# Fitting a minibinder to a DUF4287 domain-containing protein

This site on a DUF4287 domain-containing protein from Phycisphaerae poses a mixed chemical problem. Its helices expose tryptophan and other nonpolar side chains, while the neighbouring strands and loops present hydroxyl groups, aromatic rings and many arginines and lysines. A binder has to cover oily surface while compensating polar groups for the water they lose.

Target sequence: MPQVKSRSESRISDAAVVRATGWTWDHWFRLLDARCATALTHREIVELVAEMTPRTSGWWQQMITVQYEQARGLRAPHERPDGFEISASKTVRVPVDRLYRAWSRRQTRDAWLPEPALDVRKAKKERSMRIAWPDGRTNVDVHFYATGDEKSRVSVQHGRLDDAEEAEACKRYWRERLASLKERLEG

Starting minibinder, 89 residues: SLDDLIEALRRNDRDAFLSLLGDPYREVFGDDDDDDDDDDDDDAADDDIQLFFDVFWYGLVDERGYDPDEARDLIRSAVRDAIADIRNQ

Modelled complex:
């Protein structure tokens, strides 16, 4: 039997999907199982969902498909069509310019990110960075958000990872690095 | 709709994009987060944002025929910036 999640690991409630479609997650998954959707491609599942709820937005039709794929093991956590990608973020009680400098200035970055010189391909001051990772195959996108005069947030997406095990290790790595960043900047 | 979101991005119309994105996001995740000050909740919110991003990406690639890398570039910054604005309002 495919692995069935008894409770969604996403924060999307039955109440939300019932408001949008009239059916709970369990009901959707049973309908799709009855149509043998585990044997279908992503696009074919989307078409099936669209037939069942043609008045629901394309966004919801895609969401139902993704959630079904995850619940039935057709999509591993963090899996995307072009590889695996994780996201990690941290709120830091400093202005966004200080947070950005902790990434853009090598001496400041070296204190919390023990990686060799990073290949920054694009940067928008205090907004974003795109980094070719030293492993020569994965990519890191970084986004910076001013959330107050003395409060900001950084978000990291590390993509093109090979599998779920690497993705989980990568997420743990970034959670630890961002925690160290926060301690250093706030300390 | 997805077409309206794409047009707002192409026009660089931030207010239109935020409005069009904010309603679907709030319908799914709600519009109230009393735990904004809890730094450890950033990781849970990231999973929600990543899921929302993935769904948009599939819409562009599967429904509109965008190249996967082009779709990623089109929505990555704009969607994350808009969701950050929504959450901080």
């Amino acid at each position: 039997m495919p692995q069935v999640k008894s409770r969604s690991e996403s924060r999307i409630s039955d109440a939300a999907v019932v408001r949008a479609t009239g059916w709970t997650w369990d009901h959707w998954f049973r309908l799709l199982d009855a149509r043998c959707a585990t044997a279908l491609t992503h696009r074919e599942i989307v078409e099936l969902v669209a037939e069942m709820t043609p008045r629901t937005s394309g966004w919801w039709q895609q969401m139902i498909t993704v959630q079904y794929e995850q619940a039935r093991g057709l999509r591993a956590p963090h899996e995307r069509p072009d590889g695996f990608e994780i996201s990690a973020s941290k709120t830091v009680r400093v202005p966004v310019d200080r947070l950005y400098r902790a990434w853009s200035r090598r001496q400041t970055r070296d204190a919390w990110l023990p990686e060799p010189a990073l290949d920054v391909r694009k940067a928008k001051k205090e907004r974003s960075m795109r980094i070719a990772w030293p492993d020569g195959r994965t990519n890191v996108d970084v986004h910076f958000y001013a959330t107050g005069d003395e409060k900001s947030r950084v978000s990291v997406q590390h993509g093109r990872l090979d599998d779920a095990e690497e993705a989980e290790a990568c997420k743990r790595y970034w959670r630890e690095r961002l925690a160290s960043l926060k301690e250093r900047l706030e300390g | 709709s997805l077409d309206d979101l794409i047009e707002a991005l192409r026009r660089n119309d931030r207010d239109a994009f935020l409005s069009l994105l904010g309603d679907p996001y709030r319908e799914v995740f709600g519009d109230d987060d009393d735990d904004d000050d809890d730094d450890d909740d950033d990781d849970a919110a990231d999973d929600d944002i990543q899921l929302f991003f993935d769904v948009f990406w599939y819409g562009l690639v599967d429904e509109r025929g965008y190249d996967p890398d082009e779709a990623r570039d089109l929505i990555r910054s704009a969607v994350r910036d808009a969701i950050a604005d929504i959450r901080n309002q």

All structures and binding outcomes here are computed predictions, and none comes from an assay. Each mutant is built on the running best and compared with it. Target residues are labelled as such, and all others belong to the binder.

## V28->T/D47->E/Q50->D/A84->H

With these four substitutions, the design is predicted to bind much better than the start. In helix 2, V28 lies against target I12, W59 and W60. Threonine has a similar shape, stays against target I12 and W60, and adds a hydrogen bond to target W59. In helix 4, H84 reaches beyond alanine's contact with target Y145 to hydrogen-bond with target R153 and S155.

In helix 3, position 47 trades a salt bridge to target K171 for contact with target R11, and position 50 leaves target S87 to pair with target R80. The whole binder also shifts, bringing L2 and L5 onto target W59, so no single substitution can take the credit. This mutant becomes the running best.

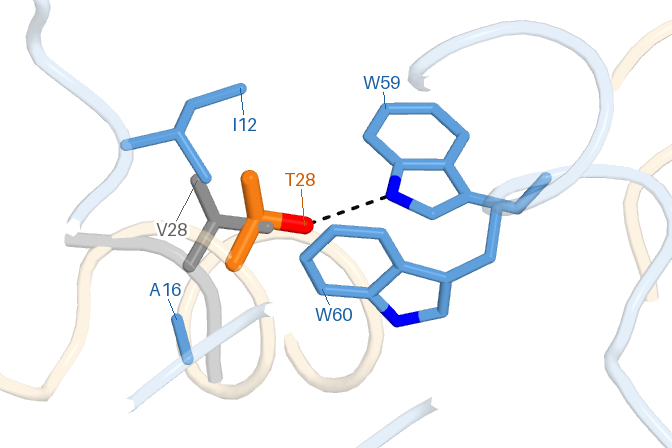
V28->T beside target I12, A16, W59 and W60, with the old side chain gray, the new one orange and target residues blue. In every panel, a dashed line is a polar contact in that particular model; the text follows the consensus of the predictions, so the two can differ.

## D31->V/F53->D/D54->Q/H84->F

This combination is much less likely to bind, by the model. F53 rests on target R80 and P81, whereas aspartate only grazes that arginine. Q54 hydrogen-bonds to target Q70 and the backbone of target E79, but gives up the aspartate's salt bridge to target R75. F84 keeps histidine's neighbours without its hydrogen bonds, and loop position 31 has no lasting contact in either form. Losing a ring and a charge pair side by side in helix 3 is a plausible cause.

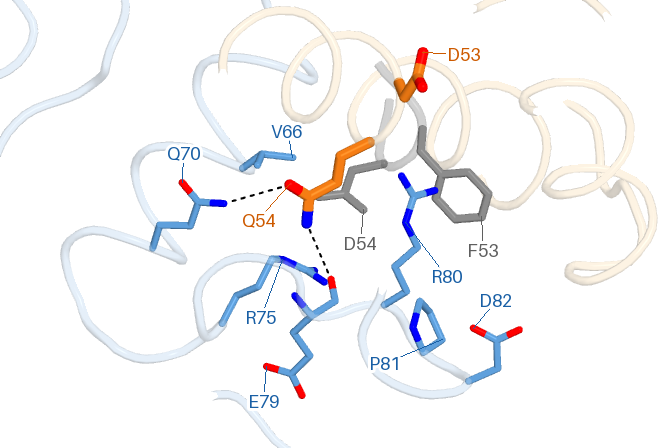
D54->Q and F53->D near target Q70, R75, E79, R80 and P81.

## L21->E/A44->E/F53->Y

Together, these substitutions give a mutant predicted to bind much worse. L21 in helix 2 covers part of target W59, and glutamate abandons that contact. E44 loses alanine's fit against target R11, while Y53 loses target P81 and only brushes target R80. The contacts of L5 and the T28 hydrogen bond with target W59 go too. A charge beside this tryptophan may be costly, though its effect is not isolated.

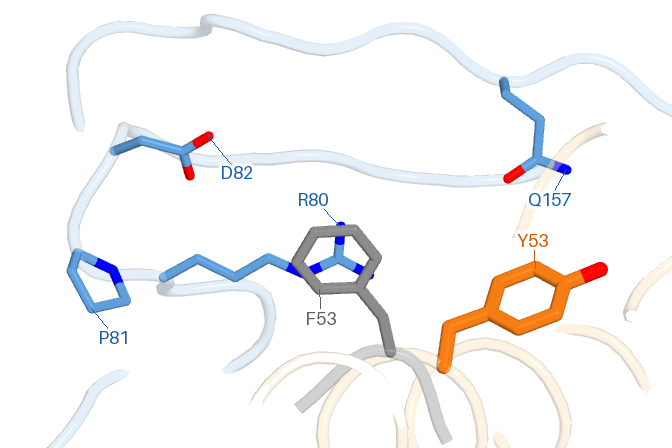
F53->Y with target R80, P81, D82 and Q157.

## P24->R/T28->L/E47->D

Predicted binding is about the same after these three changes. R24 lies on target W59 as proline does, and D47 stays against target R11. L28 cannot make threonine's hydrogen bond, but it touches target I12, W59, W60 and M63, so extra nonpolar contact may offset the loss. The running best is unchanged.

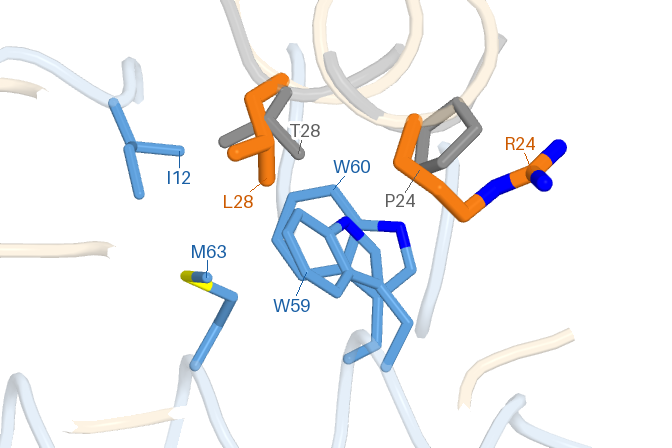
T28->L and P24->R beside target I12, W59, W60 and M63.

## L5->M/E63->D/R76->K/R80->K

This mutant preserves every charge and is predicted to bind much worse. M5 still touches target W59, and D63 gains a hydrogen bond to target Q62. In helix 4, K76 retains salt bridges to target E85 and D141, while lysine at binder position 80 hydrogen-bonds to target S155 in place of target Y145. Elsewhere, F53 leaves target P81 and H84 loses its hydrogen bond to target R153. Arginine's broad, flat end may suit the target's strands better than lysine's tip, but the contacts do not explain so large a drop.

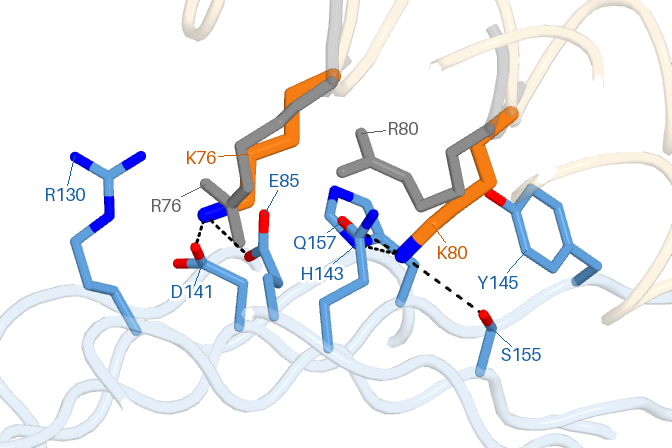
Binder R80->K and R76->K among target E85, D141, H143, Y145, S155 and Q157.

## E27->L/D41->G/R80->P

By the model, this trio makes the design less likely to bind. L27 loses glutamate's hydrogen bond to target W60, and G41 loses a salt bridge to target R153. Proline removes the hydrogen bonds from binder R80 to target H143, Y145 and Q157. Glycine and proline also tend to destabilize helices, which may contribute to the accompanying shift in the binder's placement.

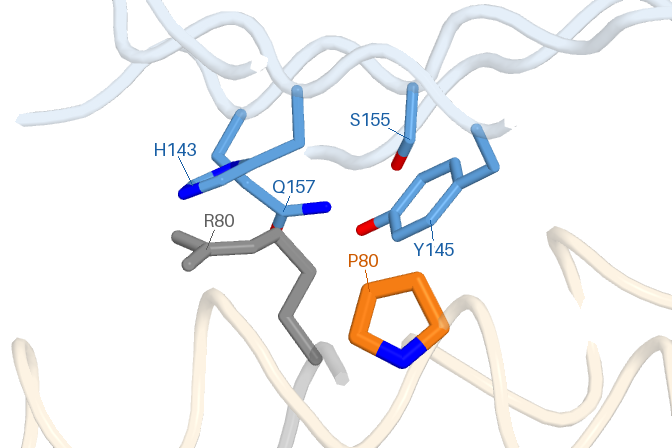
Binder R80->P facing target H143, Y145, S155 and Q157.

## F52->I

The single mutant F52->I is predicted to bind better. In helix 3, F52 touches target W59 and M63, while isoleucine touches only the tryptophan. F29 now reaches target M63, and D31 gains a hydrogen bond to target S13. The smaller side chain probably lets its neighbours settle more comfortably on this nonpolar patch. I52 is carried forward in the new running best.

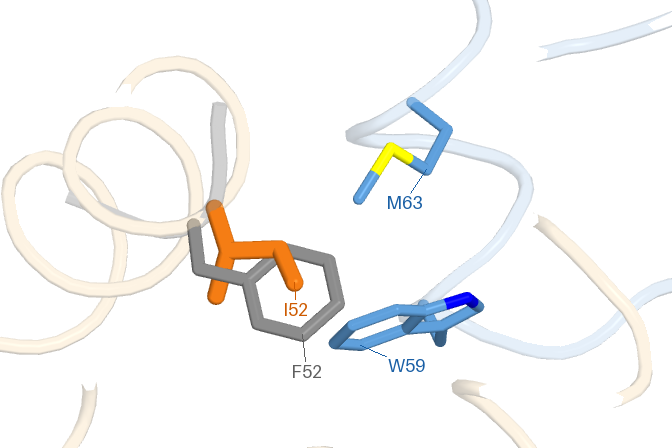
F52->I next to target W59 and M63.

## F29->E

F29->E leaves the design much less likely to bind, by the model. In the running best, this helix 2 ring nestles against target R11, I12 and M63, and its backbone hydrogen-bonds to target R11. The mutant cannot be placed reliably on the target, so its contacts are unknown. Glutamate might seem a natural partner for the arginine, but it probably pays heavily for replacing a ring among nonpolar neighbours.

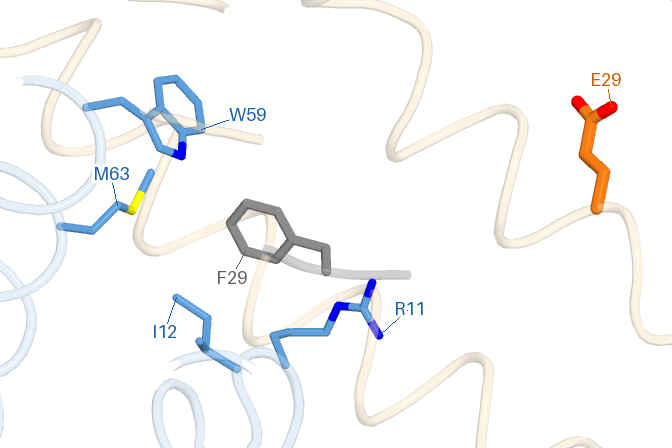
F29->E, overlaid on the earlier design's pose, with target R11, I12, W59 and M63.

## D46->H/D48->Q/N88->H

Much worse binding is predicted for this set. D46 in helix 3 hydrogen-bonds to both the backbone and side chain of target S89, whereas histidine turns to target K171 and the backbone of target S87. Q48 loses the salt bridge to target R11, and position 88 remains against target T147. Removing two carboxylates from a positively charged neighbourhood is the likeliest explanation.

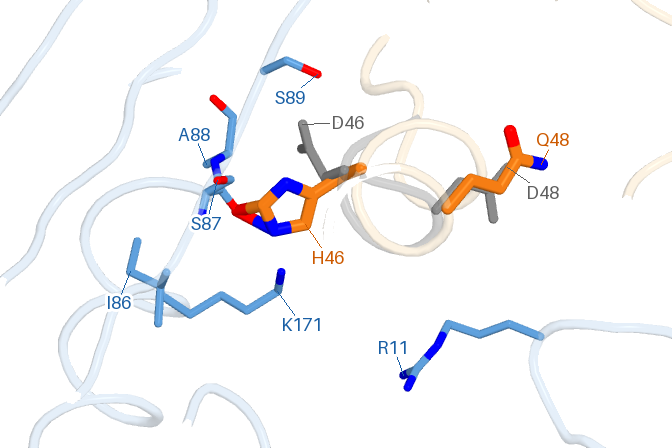
D46->H and D48->Q near target R11, S87, A88, S89 and K171.

## D42->K/D43->N/D54->E/F56->W

This helix 3 mutant is predicted to bind much worse. It has no dependable modelled placement, so only the old contacts can guide us. D42 hydrogen-bonds to target T91 and pairs with target R153, D43 pairs with target R175, D54 pairs with target R75, and F56 touches target W59. Reversing one charge and erasing the next probably sits badly with the arginines, though the longer side chains at 54 and 56 may also contribute.

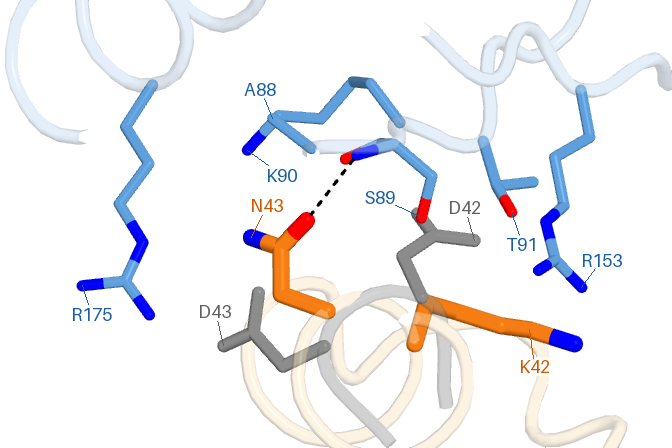
D42->K and D43->N with target S89, K90, T91, R153 and R175.

## H84->L

H84->L makes essentially no difference to predicted binding. Leucine stays against target Y145 and R153, while losing the hydrogen bond to that arginine and the contact with target S155. Elsewhere, D50 bonds to target S87 and D54 pairs with target R80. Histidine's polarity therefore appears dispensable, or at least replaceable. The running best keeps H84.

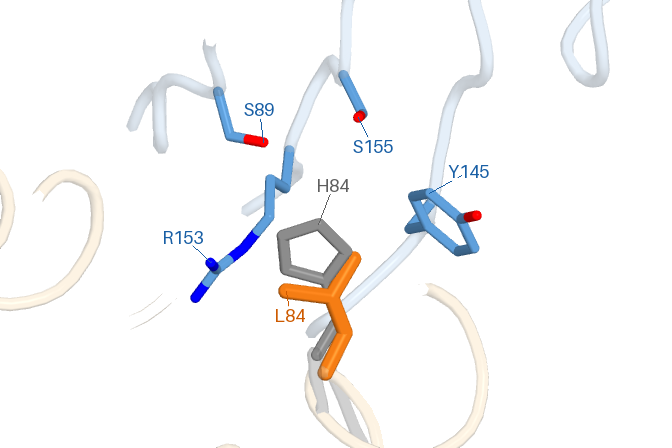
H84->L beside target S89, Y145, R153 and S155.

## P24->W

With P24->W, the design is much less likely to bind, by the model. Tryptophan keeps proline's contact with target W59 and extends to target M63. However, L21 loses its contact with target W59, T28 loses its hydrogen bond there, and L2 leaves target G58. The bulky ring seems to gain its own contact by displacing its neighbours.

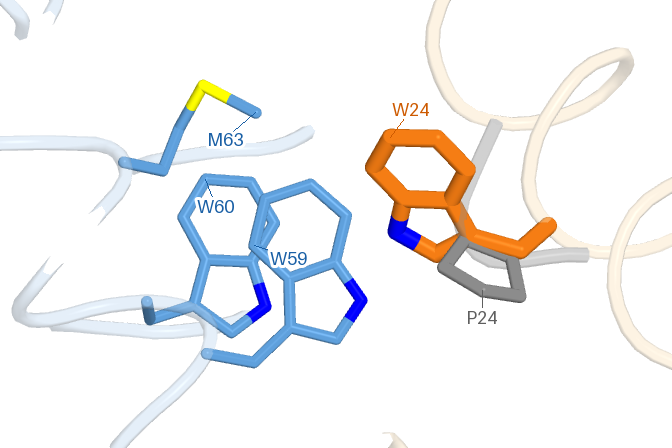
P24->W with target W59, W60 and M63.

## L5->K/D31->L/F53->V/Y58->W

The prediction for these four substitutions is much worse binding. L31 loses aspartate's hydrogen bond to target S13 and salt bridge to target R19. V53 scarcely reaches target R80 and no longer meets target P81. W58 remains against target H42 and R75 but lacks tyrosine's hydrogen bond to the arginine. K5 lies on target W59, while L2, L21 and P24 all lose contact with it. Several regions suffer at once, so the cause cannot be narrowed down.

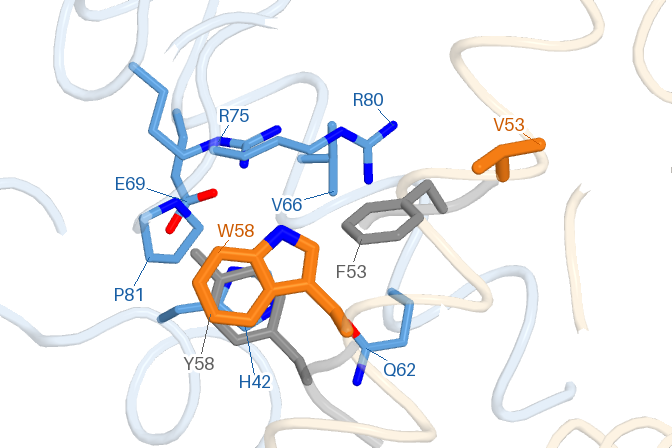
Y58->W and F53->V among target H42, R75, R80 and P81.

## P24->F/F29->I/E63->R

This triple mutant is predicted to bind much worse. F24 still touches target W59, but I29 retains only target R11, losing target I12 and M63. R63 gives up glutamate's hydrogen bond to target Q62, and T28 loses its bond to target W59. The result fits the earlier single mutants, in which a large ring at 24 and removal of the ring at 29 each do harm.

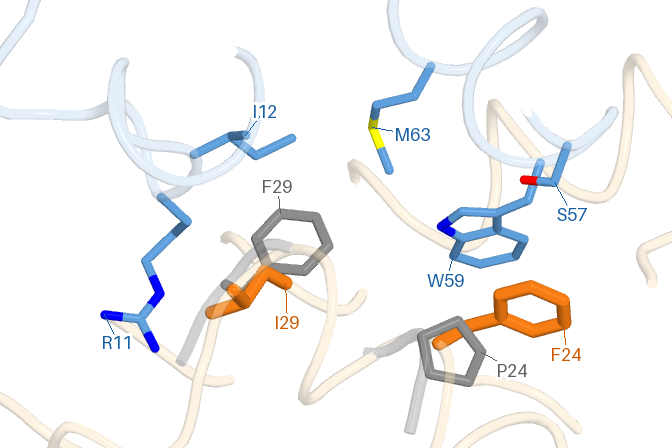
F29->I and P24->F near target R11, I12, W59 and M63.

## P24->Q/D41->A/W57->Y

These substitutions make the design more likely to bind, by the model. In helix 3, Y57 keeps tryptophan's contact with target P81 and adds a hydrogen bond to target D82, a natural partner for its hydroxyl. Q24 stays on target W59, and A41 gives up the salt bridge to target R153. D50 and D54 gain contacts with target R80 as F53 loses its own. The tyrosine's bond is an appealing explanation, but it is not tested alone. All three substitutions join the running best.

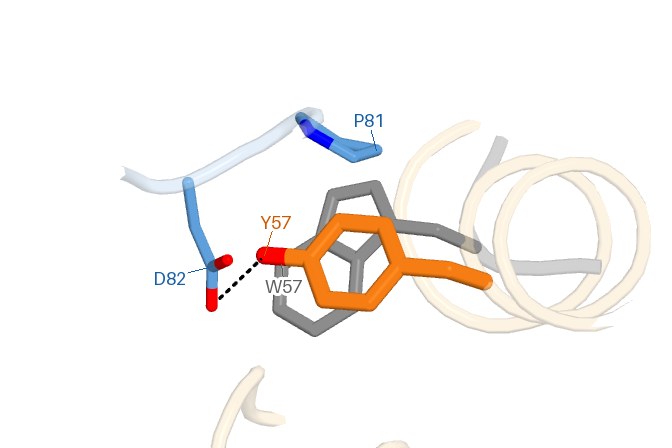
W57->Y beside target P81 and D82.

## G59->A

G59->A is predicted to bind about as well as the running best. Both glycine and alanine at this helix 3 position only skim target Q62, so the added methyl group seems to find little to do. It is not carried forward.

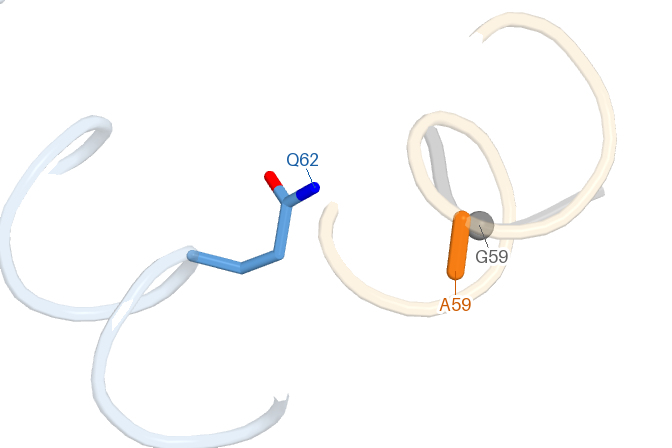
G59->A next to target Q62.

## The overall best design

The best design carries P24->Q/V28->T/D41->A/D47->E/Q50->D/F52->I/W57->Y/A84->H and is predicted to bind much better than the start, with a confidently modelled interface.

Final sequence: SLDDLIEALRRNDRDAFLSLLGDQYRETFGDDDDDDDDDDADDAADEDIDLIFDVFYYGLVDERGYDPDEARDLIRSAVRDAIHDIRNQ

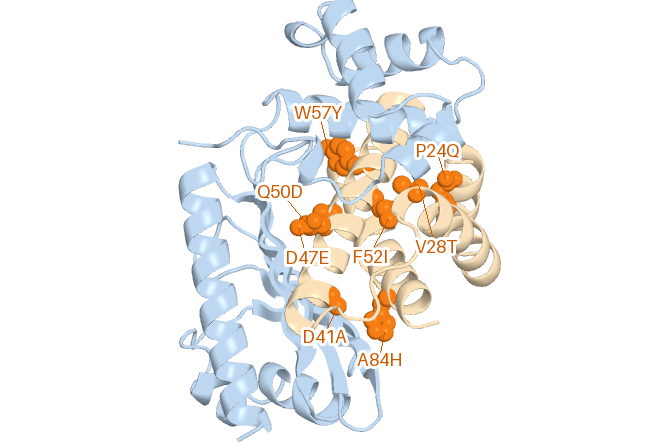
The final complex, with the target pale blue, the binder pale orange and side chains that differ from the start as orange spheres.

## What this target wants from a binder

Around target I12, W59 and M63, the predictions favor a close-fitting, mostly nonpolar surface built from L2, L5, L21, F29 and I52. Single mutants give the clearest evidence, supporting phenylalanine over glutamate at 29 and isoleucine over phenylalanine at 52. Position 28 appears to accept threonine or leucine, and position 24 proline, glutamine or arginine.

Along the target's basic surface, the predictions favor carboxylates at binder positions 42, 43, 46, 48, 50 and 54, while the one at 41 is expendable. They also favor tyrosines at 57 and 58, bonding to target D82 and R75, and arginines at binder positions 76 and 80 against the strands. These preferences come from combined substitutions and are less certain. At 84, either histidine or leucine covers target Y145.

The predictions argue against large rings at 24, new charges at 5, 21 or 29, proline at 80, and neutralizing or reversing the acids that face target R11, R175 and the strand around target S89.